# Tuning a minibinder against an Idiomarina outer membrane protein

The target was an outer membrane protein beta-barrel domain-containing protein from Idiomarina.

Target sequence: MQGIFKKLSLVTLSALASTSALAQQPMQWNDYYIAVQGSQFSADSGAADIPTAKPNVLSFAVGQTIHPNVAVEARLGFGVANDTISYEVMPGTSINSEVELDYAVSLLAKPQAQLTNQLSVYALAGWSRSEISSGGTSGAESGLSVGAGFEVKTSQQLGFYLDWLRLMDEDYFELSSINLGMTYRF

Starting binder sequence: DDEDEDEDEREKRRKKRRMKLFAAKMVYNNALKLIKKLAKGGDSKKARELLAATLPFIARILA

Predicted starting complex, target first:
Amino acid sequence: MQGIFKKLSLVTLSALASTSALAQQPMQWNDYYIAVQGSQFSADSGAADIPTAKPNVLSFAVGQTIHPNVAVEARLGFGVANDTISYEVMPGTSINSEVELDYAVSLLAKPQAQLTNQLSVYALAGWSRSEISSGGTSGAESGLSVGAGFEVKTSQQLGFYLDWLRLMDEDYFELSSINLGMTYRF
Amino acid sequence: DDEDEDEDEREKRRKKRRMKLFAAKMVYNNALKLIKKLAKGGDSKKARELLAATLPFIARILA
């Protein structure tokens, strides 16, 4: 079992390295960008008696515009503020659980359209994996991701963006985020 | 053909079970912390009542 996780991690790193090999095209360094973002995540277990947890997350991203209308992007996030949720186990007695987002990784295709010289809109589609911890236990899940957002470019290098990403959605749980960040194109 | 659809449903059931188990463990561990605190503070009646309520609560999560 542990060997499978190590192999999956190596495949993930190899995929990122393969993307870097495509980046060796001779002329287009400003096709690449990095980003930093702050996020509020929403983790909803679907259990009626357990409220949604909303930890705050700091994420870093790297991306490449591979076509005027398409970028590819990888995001890696870490929790920076836990959320404490409260729920009643019996009348008059509530339990507090502190929920931490340990990490979130997303690999995304980013179809986009430039509406003005400064404003672009985009969708996000891809895959995410995240680990959440509470009460001395942790769980990791993965799933298909979708999202949408917009970016305002303030210079040829600097932009600011706001997007929403549903990292994964299952009948019994949902993980989503609203994200505010800035990009640097080099 | 039909095996691909069955495998997708099996994976959804596995994810559901993992998340239910995570939620159950979270409740169990945090309830135990409060139960121990109440018992140490001399409120043994409330500690016993909380223990008795926690198990059915967890059973509802796992159902």

Every structure and binding outcome here was computed, not measured.

## Candidate 1: K16R/A53Q

With K16R/A53Q, the design was expected to bind about as well as the starting sequence, which remained the template, our best design so far. On the binder's first helix, R16 kept the contact with target Y172 and added a salt bridge to target D171. On the second, Q53 lay against target M90, as alanine had.

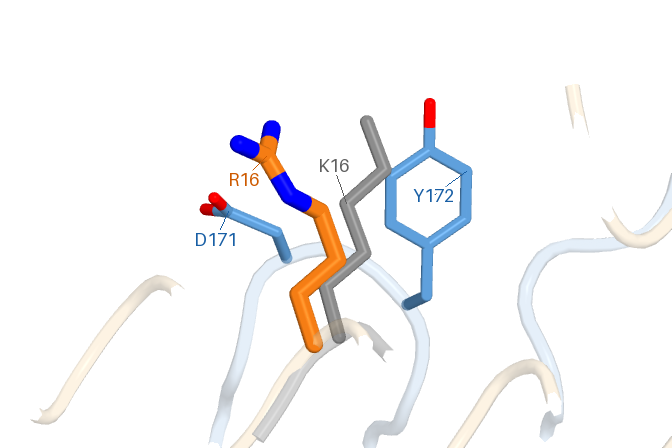
K16R beside target D171 and Y172, with the old side chain gray, the new one orange and target residues blue. Here and below, any dashes link polar atoms that lie close in one sampled model; the text follows the consensus of the predictions, so the two can differ.

## Candidate 2: K16D/P56E

K16D/P56E was expected to be a stronger binder and became the template. Binder A31 gained contact with target I95, and binder K46 and L50 with target M90. The mutated sites themselves explained little: D16 still touched target Y172 but sat near the similarly charged D171, while position 56 made no consistent contact before or after.

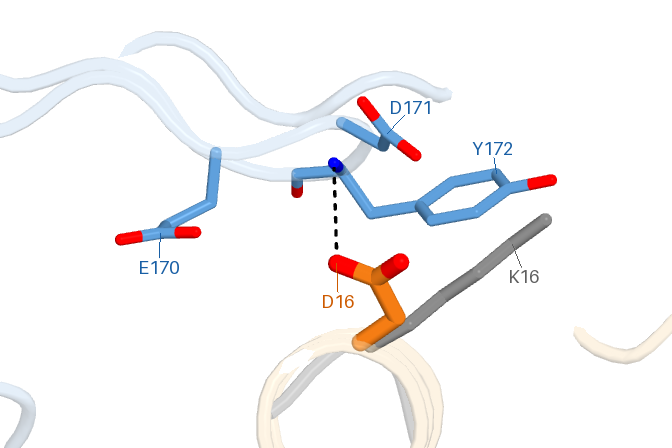
K16D near target E170, D171 and Y172.

## Candidate 3: D16E/F57Y

D16E/F57Y left expected binding about the same and was not kept. E16 hydrogen-bonded to target Y172 and no longer crowded D171's charge. Y57 retained target Y87 and V89 but lost D49 and I50, and binder R60 lost its salt bridge to D49. Gains and losses may have cancelled.

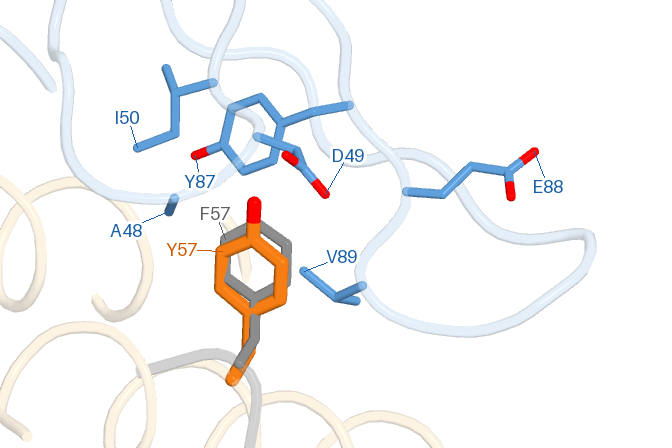
F57Y among target D49, I50, Y87 and V89.

## Candidate 4: K15D/A31D

A weaker binder was expected from K15D/A31D, so the template stood. K15 had formed a salt bridge with target E170 and a hydrogen bond to the backbone of target S142. Aspartate instead brought negative charge near target E141 and E170, probably causing repulsion. D31 hydrogen-bonded to target Y87, but placing a charge against the target's hydrophobic I95 may also have hurt.

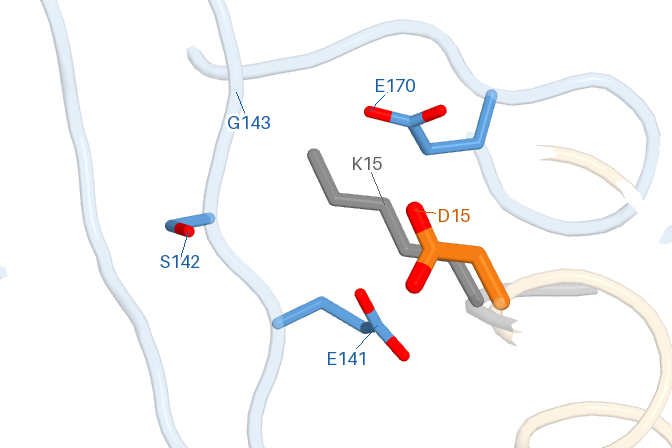
K15D facing target E141, S142 and E170.

## Candidate 5: D4Q/M26H

D4Q/M26H was expected to be a much weaker binder and was dropped. It could not be placed reliably on the target. D4, in a binder loop, had made no lasting contact, whereas M26 had nestled against target I50, S97 and S134. Exchanging flexible methionine for a polar ring was therefore the likelier cause.

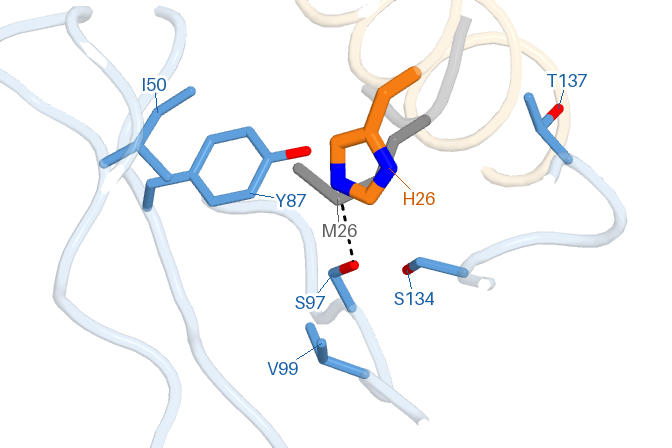
M26H with target I50, Y87, S97 and S134.

## Candidate 6: D16Y/I61Y

Next came D16Y/I61Y, expected to be a weaker binder and set aside. Y16 rested on target Y172, and Y61 met target A47, which isoleucine had only grazed. Binder N30 gained a hydrogen bond to target S134, but binder K20, F22 and K46 lost contact with target Y172, S133 and M90, respectively. The bulky rings may have shifted the fit.

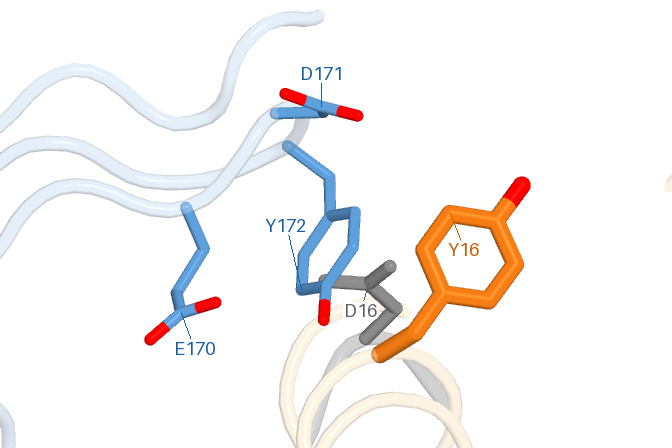
D16Y alongside target E170, D171 and Y172.

## Candidate 7: E7P/D8E

Expected binding hardly moved with E7P/D8E, and the template stayed. Early in the first helix, E7 had brushed target M1, and D8 target M1 and I4. Neither replacement held a contact. Even proline, usually a helix breaker, was tolerated, suggesting this stretch contributed little.

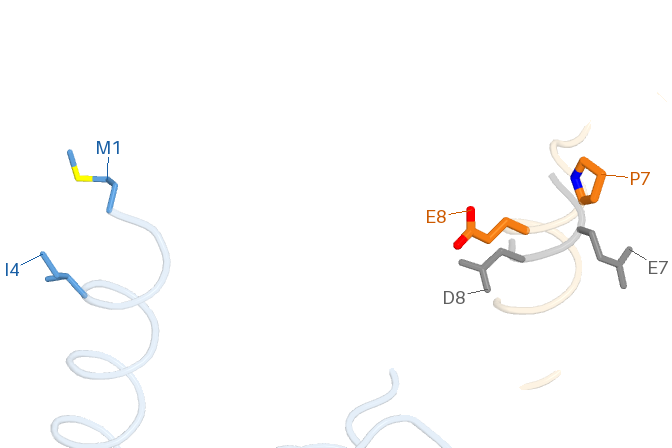
E7P/D8E near target M1 and I4.

## Candidate 8: D1N/D16K

D1N/D16K was expected to be neither stronger nor weaker, and was not adopted. Position 1 stayed out of the interface, while the restored K16 touched and hydrogen-bonded to target Y172. Think back to candidate 2: this reversal cast doubt on D16 as the source of that gain.

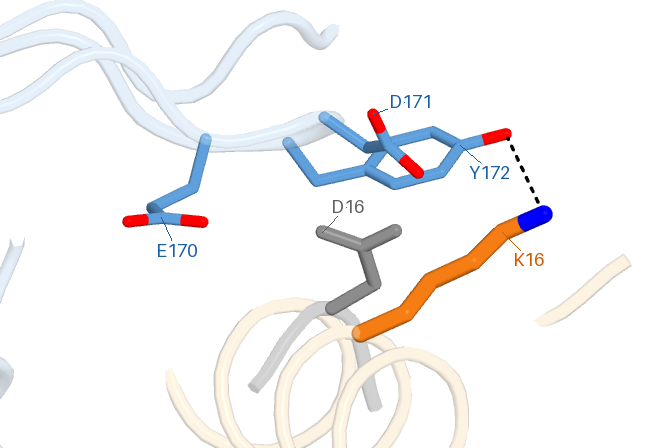
D16K next to target E170, D171 and Y172.

## Candidate 9: D4W/F22G

For D4W/F22G, the expectation was a far weaker binder, with no dependable bound arrangement, and it was discarded. Binder F22 had spread across target strand residues I132, S133, T137, S138 and G139. Glycine removed that ring and probably loosened the helix, a more plausible cause than replacing the uninvolved D4.

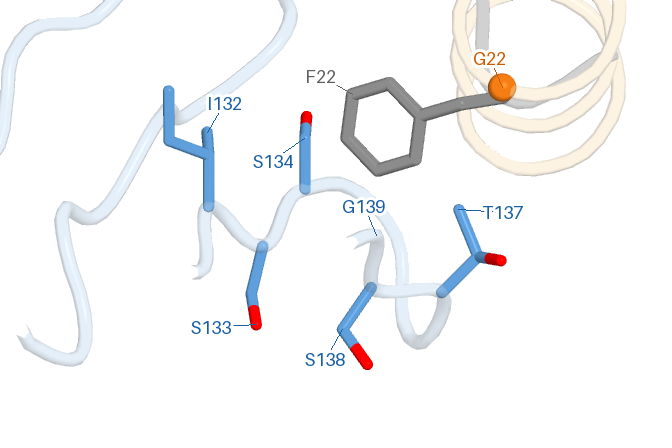
F22G over target I132, S133 and T137 through G139.

## Candidate 10: N30D

The single mutation N30D was expected to make a stronger binder, and it entered the template. Like asparagine, aspartate sat against target S97 and hydrogen-bonded to it. The gain belonged to this mutation, which added charge with little change in shape, but the contacts did not explain it.

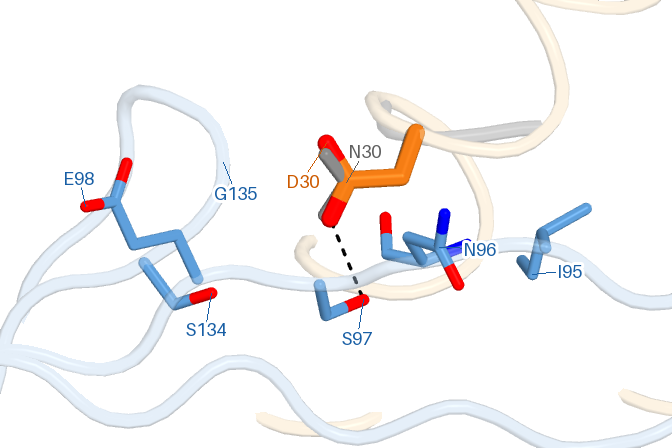
N30D beside target S97, S134 and G135.

## Candidate 11: A23E/K25T

A23E/K25T was expected to be a stronger binder, and both mutations were carried forward. Where alanine had only skimmed target I50, E23 hydrogen-bonded to target S45 and Y172, whose hydroxyls suit a carboxylate. T25 preserved the contact with target T137. Binder D16 gained contact with target D171, while binder M26 lost target I50. The new hydrogen bonds plausibly helped, although neither mutation was tested alone.

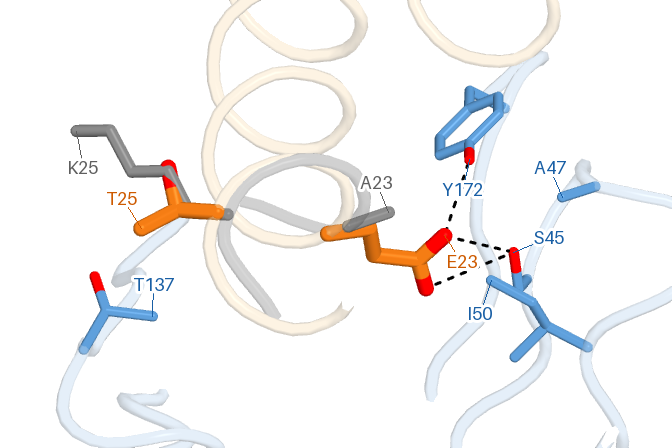
A23E/K25T with target S45, I50, T137 and Y172.

## Candidate 12: D6E/K12L

D6E/K12L yielded what was expected to be a weaker binder, leaving the template unchanged. Loop position 6 remained uninvolved. K12 had touched target E170 and formed a salt bridge with D171; leucine leaned on target Y172 instead. Binder K15 also met Y172, losing its bonds to target E170 and S142. New contacts from binder E23 and M26 to target I50 apparently could not compensate.

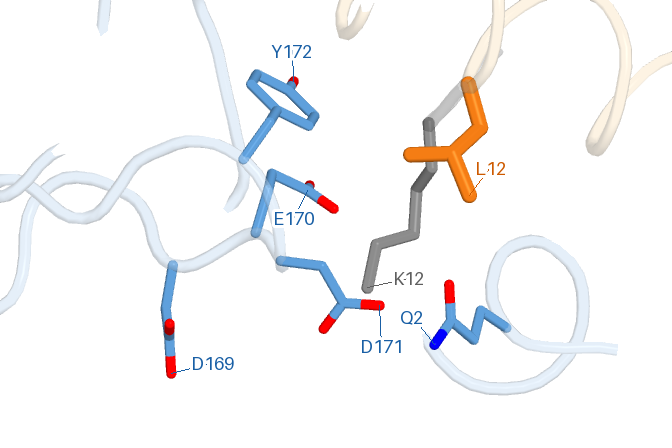
K12L near target E170, D171 and Y172.

## Candidate 13: M19Y/A31I

A much weaker binder was expected from M19Y/A31I, which found no convincing placement and was dropped. M19 had fitted against target E141 and F173, and A31 against target I95. Either larger side chain might have crowded the interface.

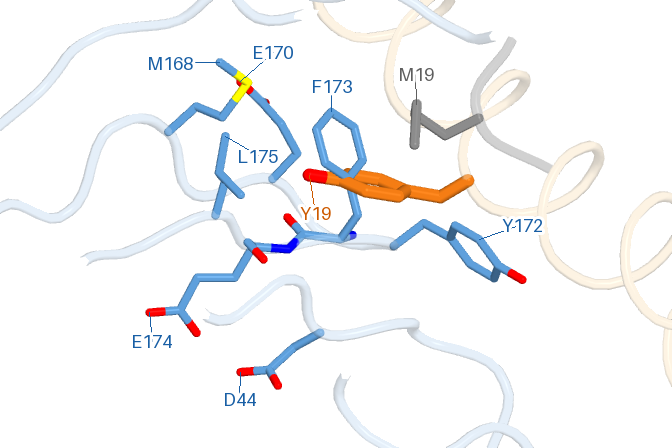
M19Y overlaid on the template's pose, near target E170, Y172 and F173.

## Candidate 14: D8I/F22Q

D8I/F22Q was expected to be a far weaker binder and was not retained. Position 8 had no consistent partner either way. Q22 merely grazed target G139 and A140, giving up phenylalanine's broad contact. Binder D16 also lost its hydrogen bond to the backbone of target Y172, and binder M26 its contact with target S97. Suspicion again fell on the missing ring.

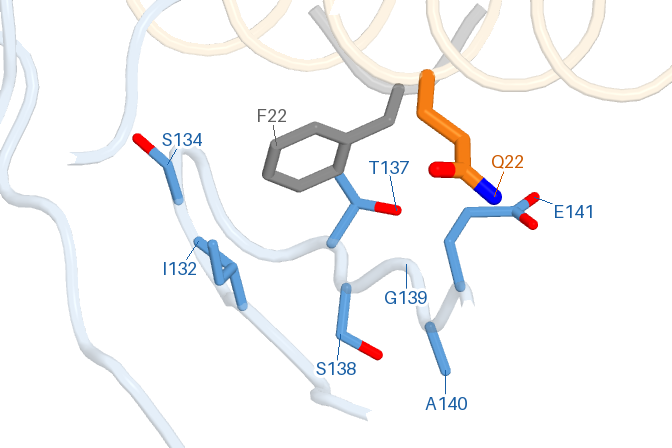
F22Q among target I132, T137, G139 and A140.

## Candidate 15: K46F

On its own, K46F was expected to make a much weaker binder, so lysine stayed. On the second helix, K46 had touched target M90. Phenylalanine might seem a natural partner for methionine, yet no trustworthy complex emerged. That modest contact did not account for so large a loss.

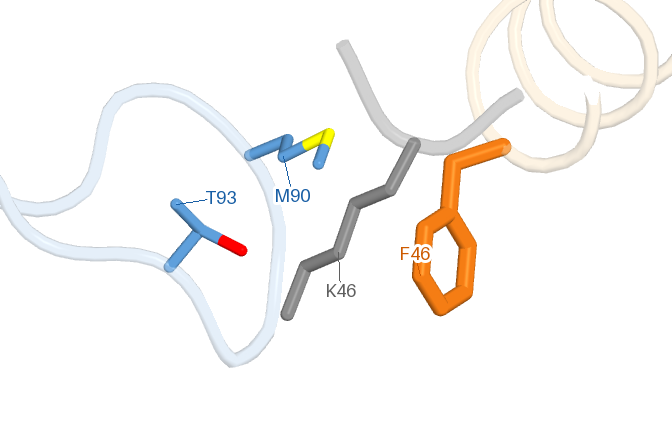
K46F overlaid on the template's pose, beside target M90 and T93.

## Candidate 16: L34I

L34I was expected to be an equally good binder, more or less, and the template kept leucine. Both side chains rested against target I95, suggesting that this hydrophobic contact tolerated different branching.

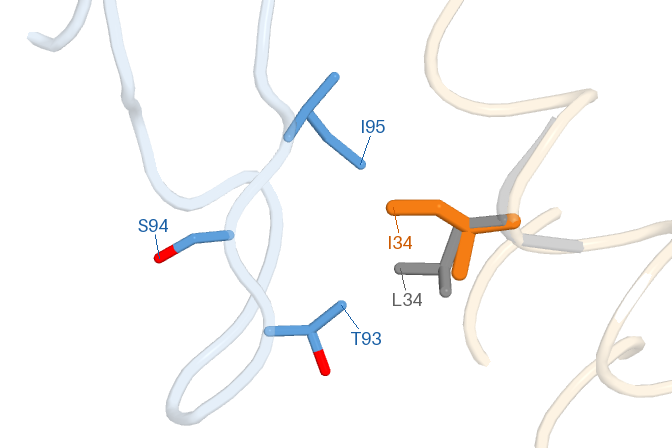
L34I near target T93, S94 and I95.

## Candidate 17: K20R/F57T

With K20R/F57T, the design was expected to be a weaker binder and was passed over. R20 maintained the contact with target Y172. F57 had covered target D49, I50, Y87 and V89, whereas the small threonine scarcely reached V89. Uncovering that largely hydrophobic patch probably outweighed new contacts from binder E23 and L50 to target I50 and I95, respectively.

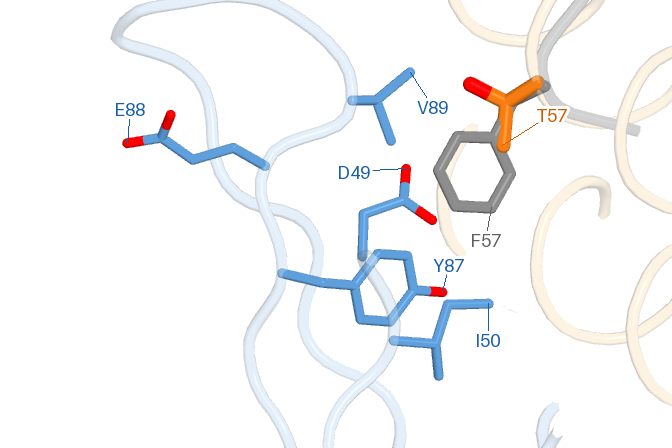
F57T facing target D49, I50, Y87 and V89.

## Candidate 18: E23D/M26L

E23D/M26L was expected to be a weaker binder, and neither mutation was kept. D23 preserved the hydrogen bonds to target S45 and Y172 and added contact with I50. L26 retained target S134 but lost Y87 and S97, suggesting that branched leucine lacked methionine's reach.

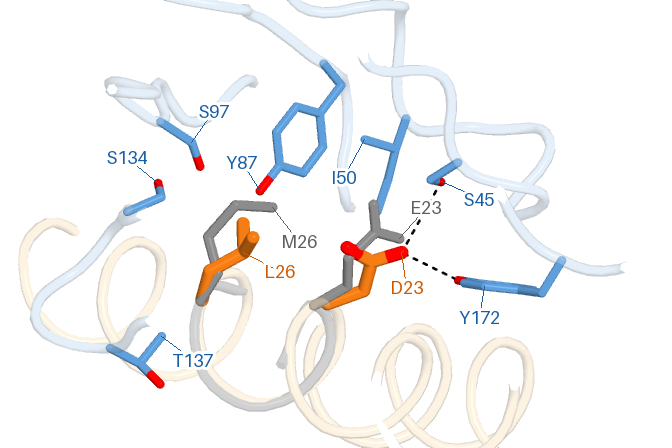
E23D/M26L with target S45, Y87, S97, S134 and Y172.

## The final design and what the predictions favored

Candidate 11 was the best overall. Carrying K16D/A23E/K25T/N30D/P56E, it had a confidently modelled interface and was expected to be a much stronger binder than the start.

Final binder sequence: DDEDEDEDEREKRRKDRRMKLFEATMVYNDALKLIKKLAKGGDSKKARELLAATLEFIARILA

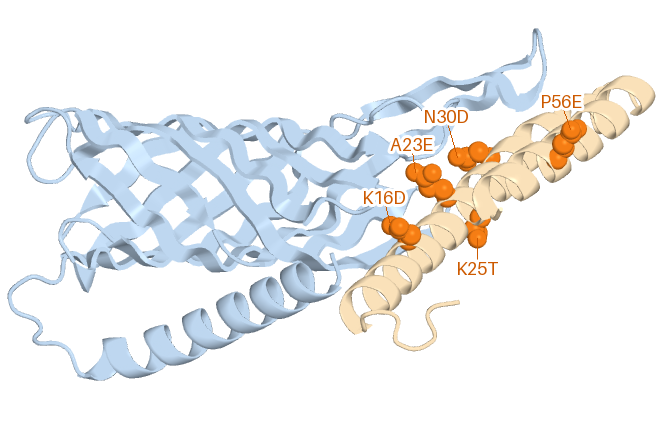
The final complex, with the target pale blue, the binder pale orange and side chains that differ from the start as orange spheres.

So what did this target want? The predictions favored a hydrophobic center on the binder: phenylalanine at 22 across the target's strands, flexible methionines at 19 and 26, and an aromatic ring at 57 against target Y87 and V89. Around it, they favored lysines at 12 and 15 facing the target's acidic E170 and D171, a carboxylate at 23 reaching target S45 and Y172, and aspartate at 30 beside target S97. Binder position 16 accepted either charge, and 34 either leucine or isoleucine.

The predictions argued against removing the binder's rings at 22 or 57, replacing those lysines, or putting phenylalanine at 46. Charge or bulk at 31 and tyrosines at 16 and 61 also appeared in designs predicted to be weaker. Only positions 30, 34 and 46 were mutated alone, so the other preferences remained inferences from paired mutations.